# Fitting a minibinder to a Streptomyces oxidoreductase

The surface this binder covers is largely hydrophobic: an alanine-rich helix, a second helix with exposed leucines, and the loops and strand nearby, bordered by arginines. It belongs to an SDR family oxidoreductase from an unclassified Streptomyces, and the sequence used may be just one domain.

Target sequence: MAVTGPSVRAIVSAMARAGVSRFAAVSAAPVGPDVESDGIMARKVFLPLLRWALRDLYADLEVMEAVIRASGTRWTVIRPPRLLNKPRTGSYRRVIGANVPGARTISRADVADALLVSLTDPSTADRAVGVAA

Starting binder, 78 residues: DRELVRIFERNGSVRPPLSASQLRRVAEEMLRGEISSAEGYLRRLEELAAESAGSGEPPAKLPPDWPIAAFPAPAAAQ

Modelled complex:
């Protein structure tokens, strides 16, 4: 059962009633398009298997992203790869509009940093942003 | 929902005076799944605002519109 979509709908509805328009959320890199510079094994084997194996999860995140895109908010969606419990480094790659090439991991602390940075960066409004260590 | 809307209305033009480090900590907690509802998120923000009342750390520089903390993917997403 999808969990993130209903929660985002509630948040967006409350934002609209309160007149608040800036919104940032975390999805996942497999929801986004492949990066052409990644190797053939990644694009043709690993990623399709991952998407299939965790298809319910990614379907839930796809619904979440659809709700966000339709929300009328000034949204940003961060798409990280595998999350790690490591300290913040402040040193990670960001790509507006695409996944990071060769993305493997990023710490939860660095994703949190990327969310705050995006909220102050108008160029991320209405965009997905790839992040990776 | 009605409590959530009231909290947004109370803080819609002025966010609680939280530092960037406090907001980052809340986002990390959400990403770890420790905060699983909108009510839990707002309660956590209120707790941190009460803690920061004498701290002296400056508030985060975010737009005056309400900045919305991360809504994390479930842990299994990774």
């Amino acid at each position: 059962m999808a969990v993130t979509g209903p929660s985002v709908r509630a948040i967006v509805s409350a934002m609209a009633r309160a007149g608040v328009s800036r919104f940032a959320a975390v999805s996942a890199a497999p929801v986004g398009p492949d990066v052409e510079s990644d190797g053939i094994m990644a694009r043709k084997v690993f990623l399709p298997l991952l998407r299939w194996a965790l298809r319910d999860l990614y379907a839930d995140l796809e619904v979440m992203e659809a709700v966000i895109r339709a929300s009328g908010t000034r949204w940003t969606v961060i798409r990280p790869p595998r999350l790690l419990n490591k300290p913040r480094t402040g040193s990670y790659r960001r790509v507006i509009g695409a996944n990071v090439p060769g993305a493997r991991t990023i710490s939860r602390a660095d994703v949190a940093d990327a969310l705050l940075v995006s909220l102050t960066d108008p160029s991320t409004a209405d965009r997905a942003v790839g992040v990776a260590a | 929902d009605r409590e959530l809307v009231r909290i947004f209305e109370r803080n819609g033009s002025v966010r609680p005076p939280l530092s960037a480090s406090q907001l980052r900590r809340v986002a990390e907690e959400m990403l770890r799944g420790e905060i699983s509802s909108a009510e839990g998120y707002l309660r956590r923000l209120e707790e941190l605002a009460a803690e920061s009342a004498g701290s002296g750390e400056p508030p985060a520089k975010l737009p005056p519109d309400w900045p919305i903390a991360a809504f994390p993917a479930p842990a299994a997403a990774q």

Initially, the binder's first helix lies against the target's Ala14, Met15 and Ala18, and its second helix covers the region from Arg108 to Leu116. Its tail, which includes a short strand, reaches the target's Val20 and Leu119. Each step mutates the working design, the best one so far. All structures and binding changes here are computed, reflecting how a structure prediction model judges each variant's interface, and none is measured.

## The strand and its surroundings

What happens with phenylalanine in place of the binder's Trp66 and leucine in place of Ile68? The calculation is indifferent, so neither is kept. The smaller ring at 66 trades the target's Val20 for Leu119, while position 68 goes from glancing contacts to no steady ones. Exchanging one hydrophobic partner for another seems to gain little.

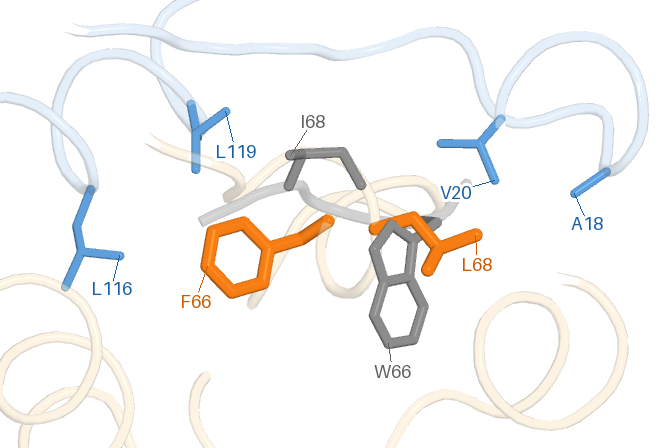
Phenylalanine at 66 and leucine at 68 near the target's Val20 and Leu119, with the old binder overlaid on the new pose, old side chains gray, new ones orange and target residues blue. Only one of the repeated predictions is pictured each time, with dashes for its possible hydrogen bonds; the description keeps to bonds found in a majority of the models.

How does serine fare in place of the strand's Pro67? It is predicted to stabilize the complex and joins the working design. Proline only grazes the target, whereas Ser67 rests against Val20 and forms backbone hydrogen bonds with Arg22 and Ala24. The binder's Asp65 and Ala69 also gain backbone bonds, to Ser21 and Ala24. Proline has no amide hydrogen to donate, so removing it probably lets this segment pair with the target's strand.

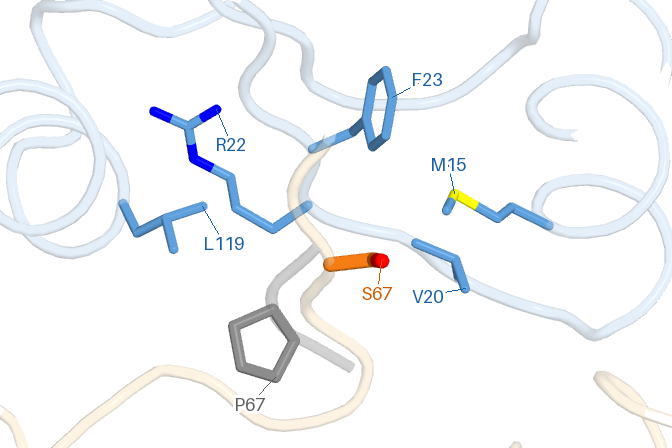
Serine replacing Pro67, beside the target's Val20, Arg22 and Phe23.

What about phenylalanine in place of Trp66 again, now with proline in place of Phe71? The calculation favors the pair, and both are carried forward. Phe66 keeps the target's Leu119 and adds Arg22. In the loop beyond the strand, position 71 shifts from the target's Val8 and Met64 to Val26 and Leu61. Proline's rigidity may suit that loop, though the two mutations cannot be credited separately.

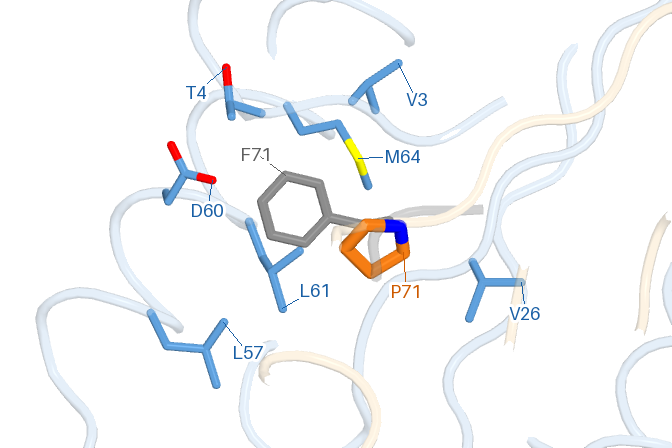
Proline replacing Phe71, near the target's Val26, Leu61 and Met64.

Does the binder accept phenylalanine in place of Tyr41 and alanine in place of Pro63? This step is strongly disfavored by the calculation and is dropped. Tyr41, in the third helix, had rested on the target's Met1, and the loop residue Pro63 had brushed Leu119. The variant cannot be placed reliably on the target. Losing a hydroxyl or loosening the loop could matter, but the old contacts do not explain so large an effect.

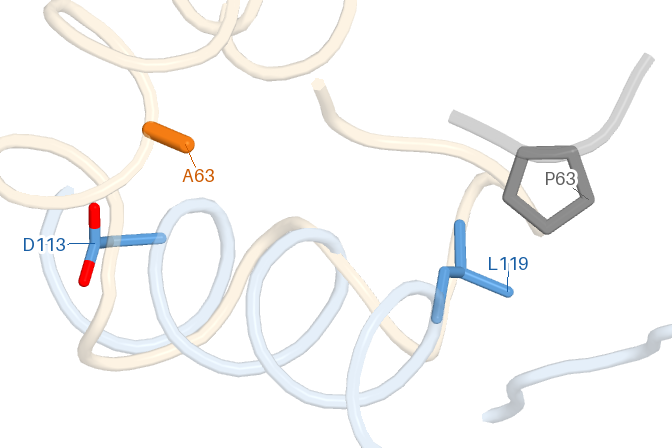
Alanine replacing Pro63 near the target's Asp113 and Leu119, with the variant overlaid on the earlier pose.

And leucine in place of both Phe66 and Gln78? Together they are predicted to destabilize the complex greatly, so the working design stands. Phe66 had lain against the target's Arg22 and Leu119, and the terminal Gln78 against Ala28 and Tyr58. With no trustworthy pose for the variant, the lost aromatic ring and the lost polar amide both remain suspects.

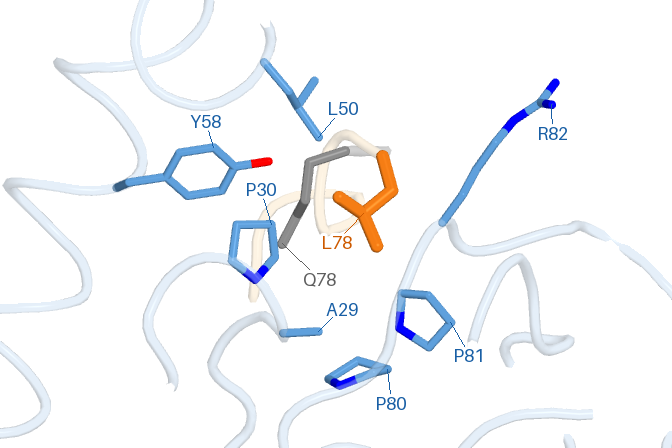
Leucine replacing Gln78, with the target's Pro30, Tyr58 and Arg82.

## The first helix

What comes of glutamate in place of the binder's Arg2 and arginine in place of its Pro17? The calculation favors this step, and both mutations stay. Arg2 had no steady partner, but Glu2 forms a salt bridge with the target's Arg17. Binder position 17 makes no lasting contact in either form. Charge pairing is a tempting explanation, although removing a helix proline could also help indirectly.

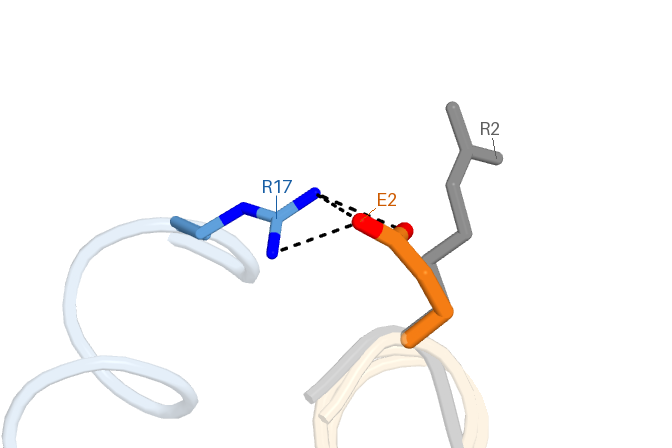
Glutamate replacing Arg2, next to the target's Arg17.

How do histidine in place of Phe8 and leucine in place of Lys61 compare? They are predicted to destabilize the complex and are set aside. Phe8 spans the target's Met1, Ile11, Ala14, Met15 and Val20, while histidine loses Ile11 and Val20. Loop position 61 only skims Thr120 either way. The likelier cause is the smaller, more polar ring on a hydrophobic patch.

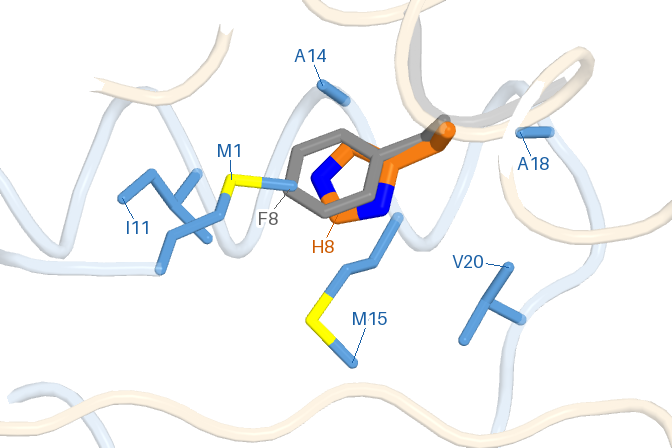
Histidine replacing Phe8, among the target's Ile11, Ala14, Met15 and Val20.

## Outlying positions and the strand

Does valine in place of the binder's Ser36 matter? Predicted stability is essentially unchanged, and serine stays. Either side chain makes only fleeting contact with the target's Ala2, so this loop position apparently offers little for a hydrophobic group to bury.

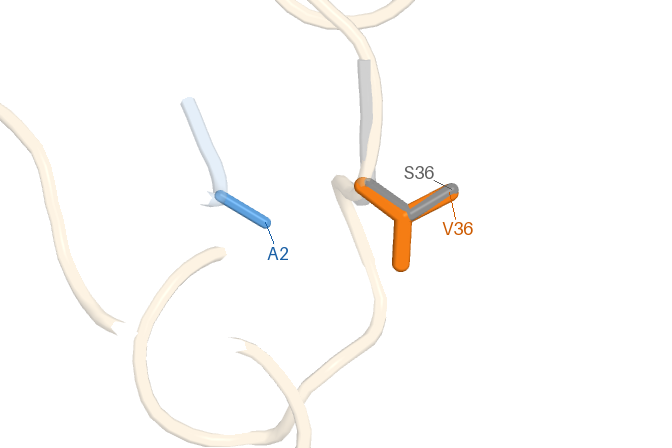
Valine replacing Ser36, near the target's Ala2.

What follows from tryptophan in place of Ser37 and methionine in place of Phe66? The pair is disfavored by the calculation and discarded. Where the loop serine hardly touched the target, Trp37 reaches Val3, Val8 and Ile11. Met66 keeps phenylalanine's partners. However, the binder's Phe8 loses Met1 and Val20, and its Met30 loses Met1. The bulky tryptophan may disturb existing packing, or flexible methionine may be a poor substitute for a ring.

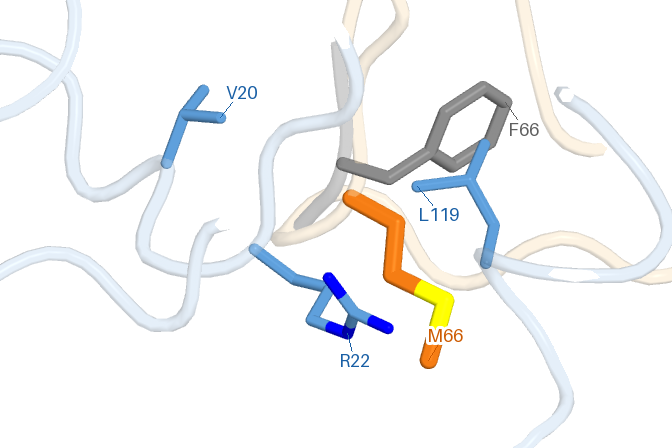
Methionine replacing Phe66, beside the target's Val20, Arg22 and Leu119.

Can the binder take arginine in place of Phe66 and valine in place of Ala75? The calculation disfavors this heavily, and neither is retained. No dependable pose emerges. Arginine would put a positive charge where the ring meets the target's Arg22 and Leu119, a plausible mismatch. The tail's Ala75 had only brushed Leu57, but valine cannot be cleared of blame.

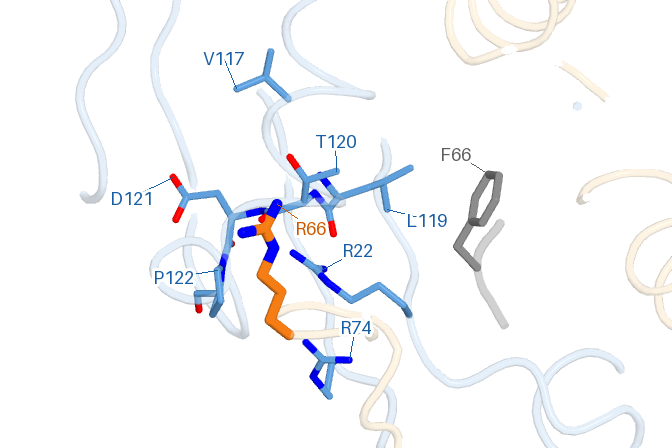
Arginine replacing Phe66 near the target's Arg22 and Leu119, with the variant overlaid on the earlier pose.

What about asparagine in place of the binder's Ala20 and aspartate in place of Ala73? The step is neutral in the calculation and is not adopted. Position 20, in the second helix, still just grazes the target's Leu116, and position 73 in the tail remains without a steady partner. The binder's Arg24 loses its salt bridge to Asp113, with no evident net cost.

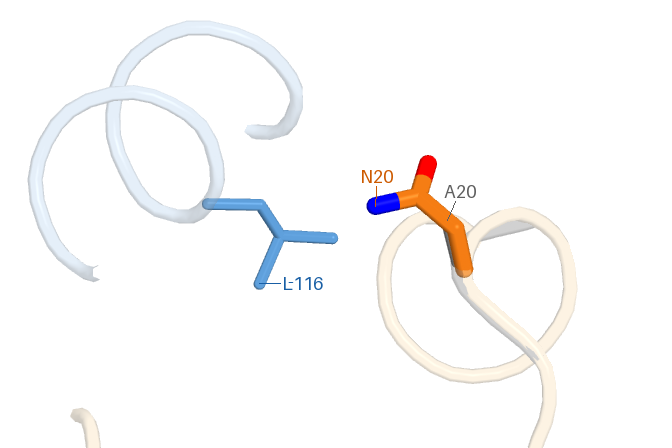
Asparagine replacing Ala20, near the target's Leu116.

What if arginine returns in place of Glu2, with leucine in place of Ile68? The complex is predicted to be about as stable, so the working design is unchanged. The salt bridge to the target's Arg17 disappears, while Leu68 settles against Leu119 and makes a backbone bond with Met1. Either these changes offset each other, or the salt bridge matters less than it first seemed.

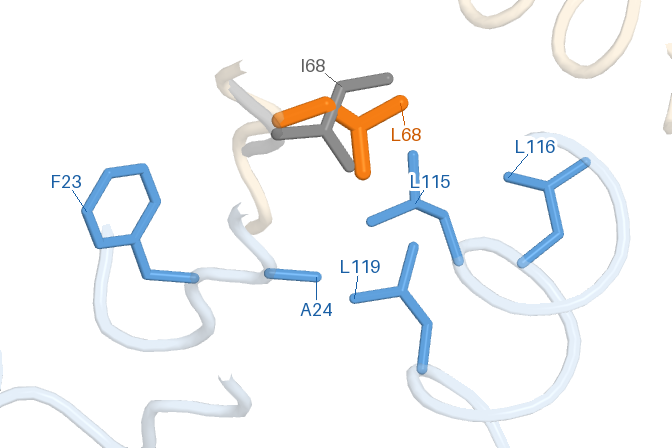
Leucine replacing Ile68, near the target's Phe23, Leu115 and Leu119.

How does the strand respond to alanine in place of Ser67 and valine in place of Ile68? The calculation shows no real preference, and the earlier residues remain. Ala67 preserves the backbone bonds to the target's Arg22 and Ala24, and Val68 meets Leu115. This suggests that serine's earlier benefit comes from its backbone, with the hydroxyl dispensable.

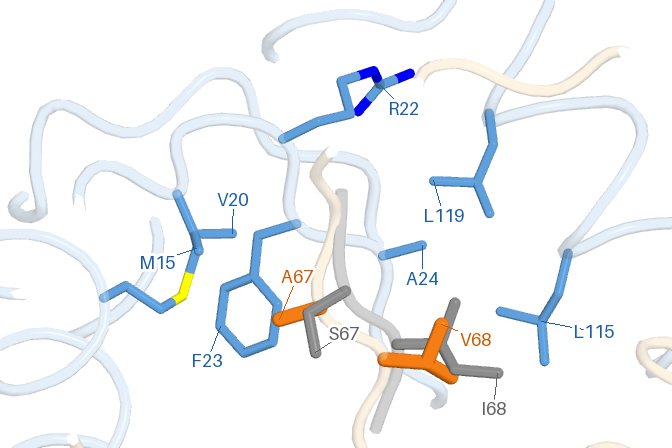
Alanine at 67 and valine at 68, alongside the target's Arg22, Phe23, Ala24 and Leu115.

## The helices and the loop before the strand

What does arginine do in place of both Ile7 and Gly12? This pair in the first helix is predicted to stabilize the complex and enters the working design. Gly12 had no steady contact, but Arg12 hydrogen-bonds to the backbone of the target's Ala18. That residue ends a helix, where free carbonyls suit a positively charged donor. Position 7 stays clear of the target, though either arginine could also help by steadying the binder's helix.

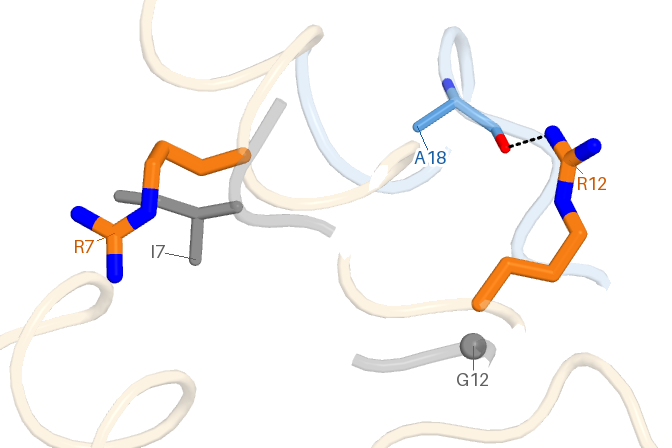
Arginines replacing Ile7 and Gly12, with the target's Ala18.

Is valine in place of Asp65 tolerated? It is disfavored by the calculation, so aspartate stays. Asp65, just before the strand, makes backbone bonds with the target's Ser21 and Arg22, whereas valine only skims Val20 and Arg22. Valine has the same backbone groups, so its branched side chain probably encourages a loop shape that pairs less well.

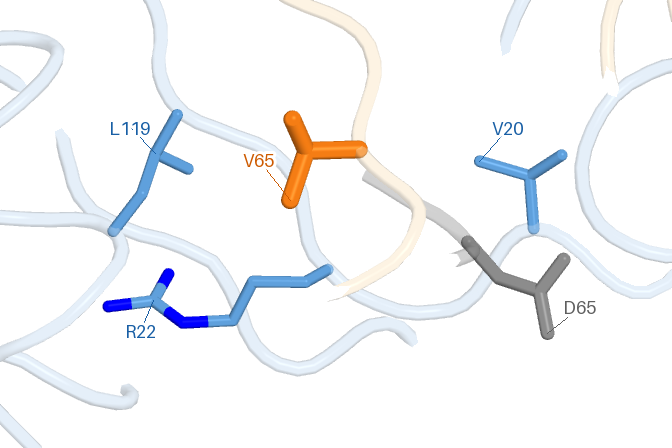
Valine replacing Asp65 near the target's Val20 and Arg22, with the old binder overlaid on the new pose.

What happens with leucine in place of Val5 and glutamine in place of Leu23? The predicted effect is destabilizing, and both are left behind. In the first helix, Leu5 keeps the target's Arg17 and Ala18 but loses Ala14. In the second, Gln23 still meets Leu116, now offering a polar group to a hydrocarbon. Poorer shape at one position or poorer chemistry at the other could be responsible.

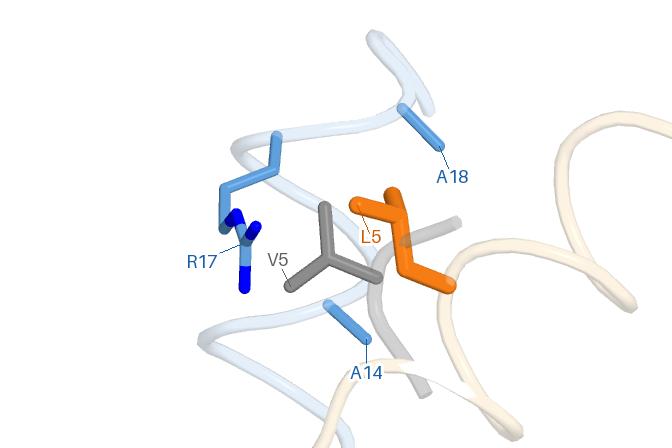
Leucine replacing Val5, beside the target's Ala14, Arg17 and Ala18.

How do lysine in place of Arg24 and phenylalanine in place of Leu62 fare? The calculation disfavors them, and the working design holds. Lys24 adds the target's Ala112 to arginine's contacts and still sits near the like-charged Arg88. Phe62 adds Leu116 to Leu119 and Thr120, while the binder's Ser67 loses Met15. These contacts give no clear reason for the decline.

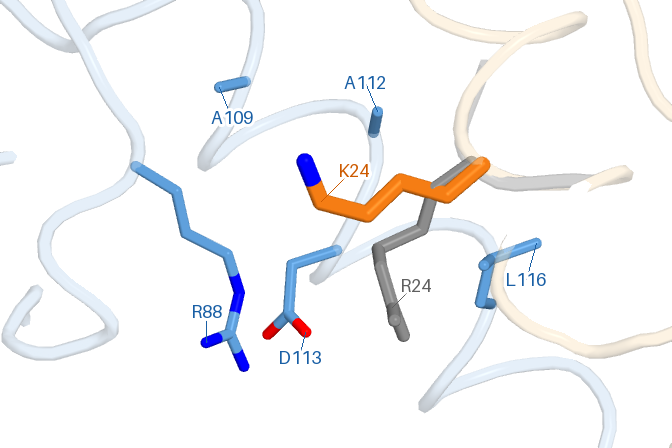
Lysine replacing Arg24, among the target's Arg88, Ala112, Asp113 and Leu116.

## What this surface asks of a binder

The best design carries Glu2, Arg7, Arg12, Arg17, Phe66, Ser67 and Pro71. The calculation favors it strongly over the start and models its interface with confidence.

Final binder: DEELVRRFERNRSVRPRLSASQLRRVAEEMLRGEISSAEGYLRRLEELAAESAGSGEPPAKLPPDFSIAAPPAPAAAQ

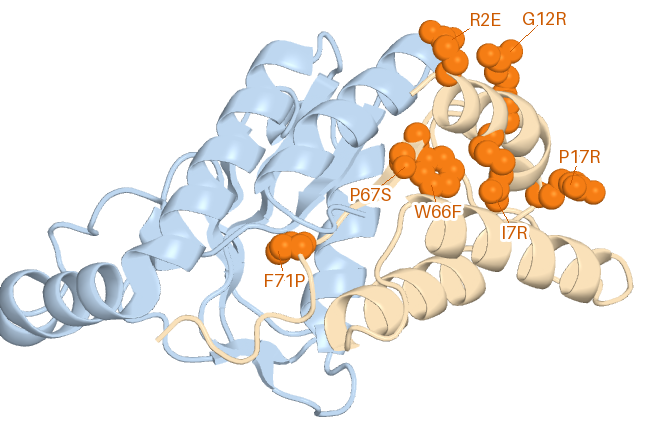
The final complex, with the target pale blue, the binder pale orange and side chains that differ from the start as orange spheres.

The predictions most clearly favor backbone pairing with the target from Ser21 to Val26, through binder positions 65, 67 and 69. That means aspartate over valine at 65 and a small residue other than proline at 67. Proline suits position 71, and 68 appears to accept several branched hydrophobic residues. Position 66 seems to want an aromatic ring near Leu119: variants with leucine, methionine or arginine all fare worse, though each carries another mutation.

On the helices, the predictions favor designs with Val5 and Phe8 against the target's Ala14 to Ala18, and Leu23 against Leu116. The binder's Ala27 and Leu31 also cover hydrophobic surface but are untested. Arg12 and Glu2 supply polar contacts at the rim, with their individual value uncertain.

What the predictions suggest avoiding is polar replacements at the hydrophobic positions, bulk added merely to touch more surface, and changing Tyr41 and Pro63 together.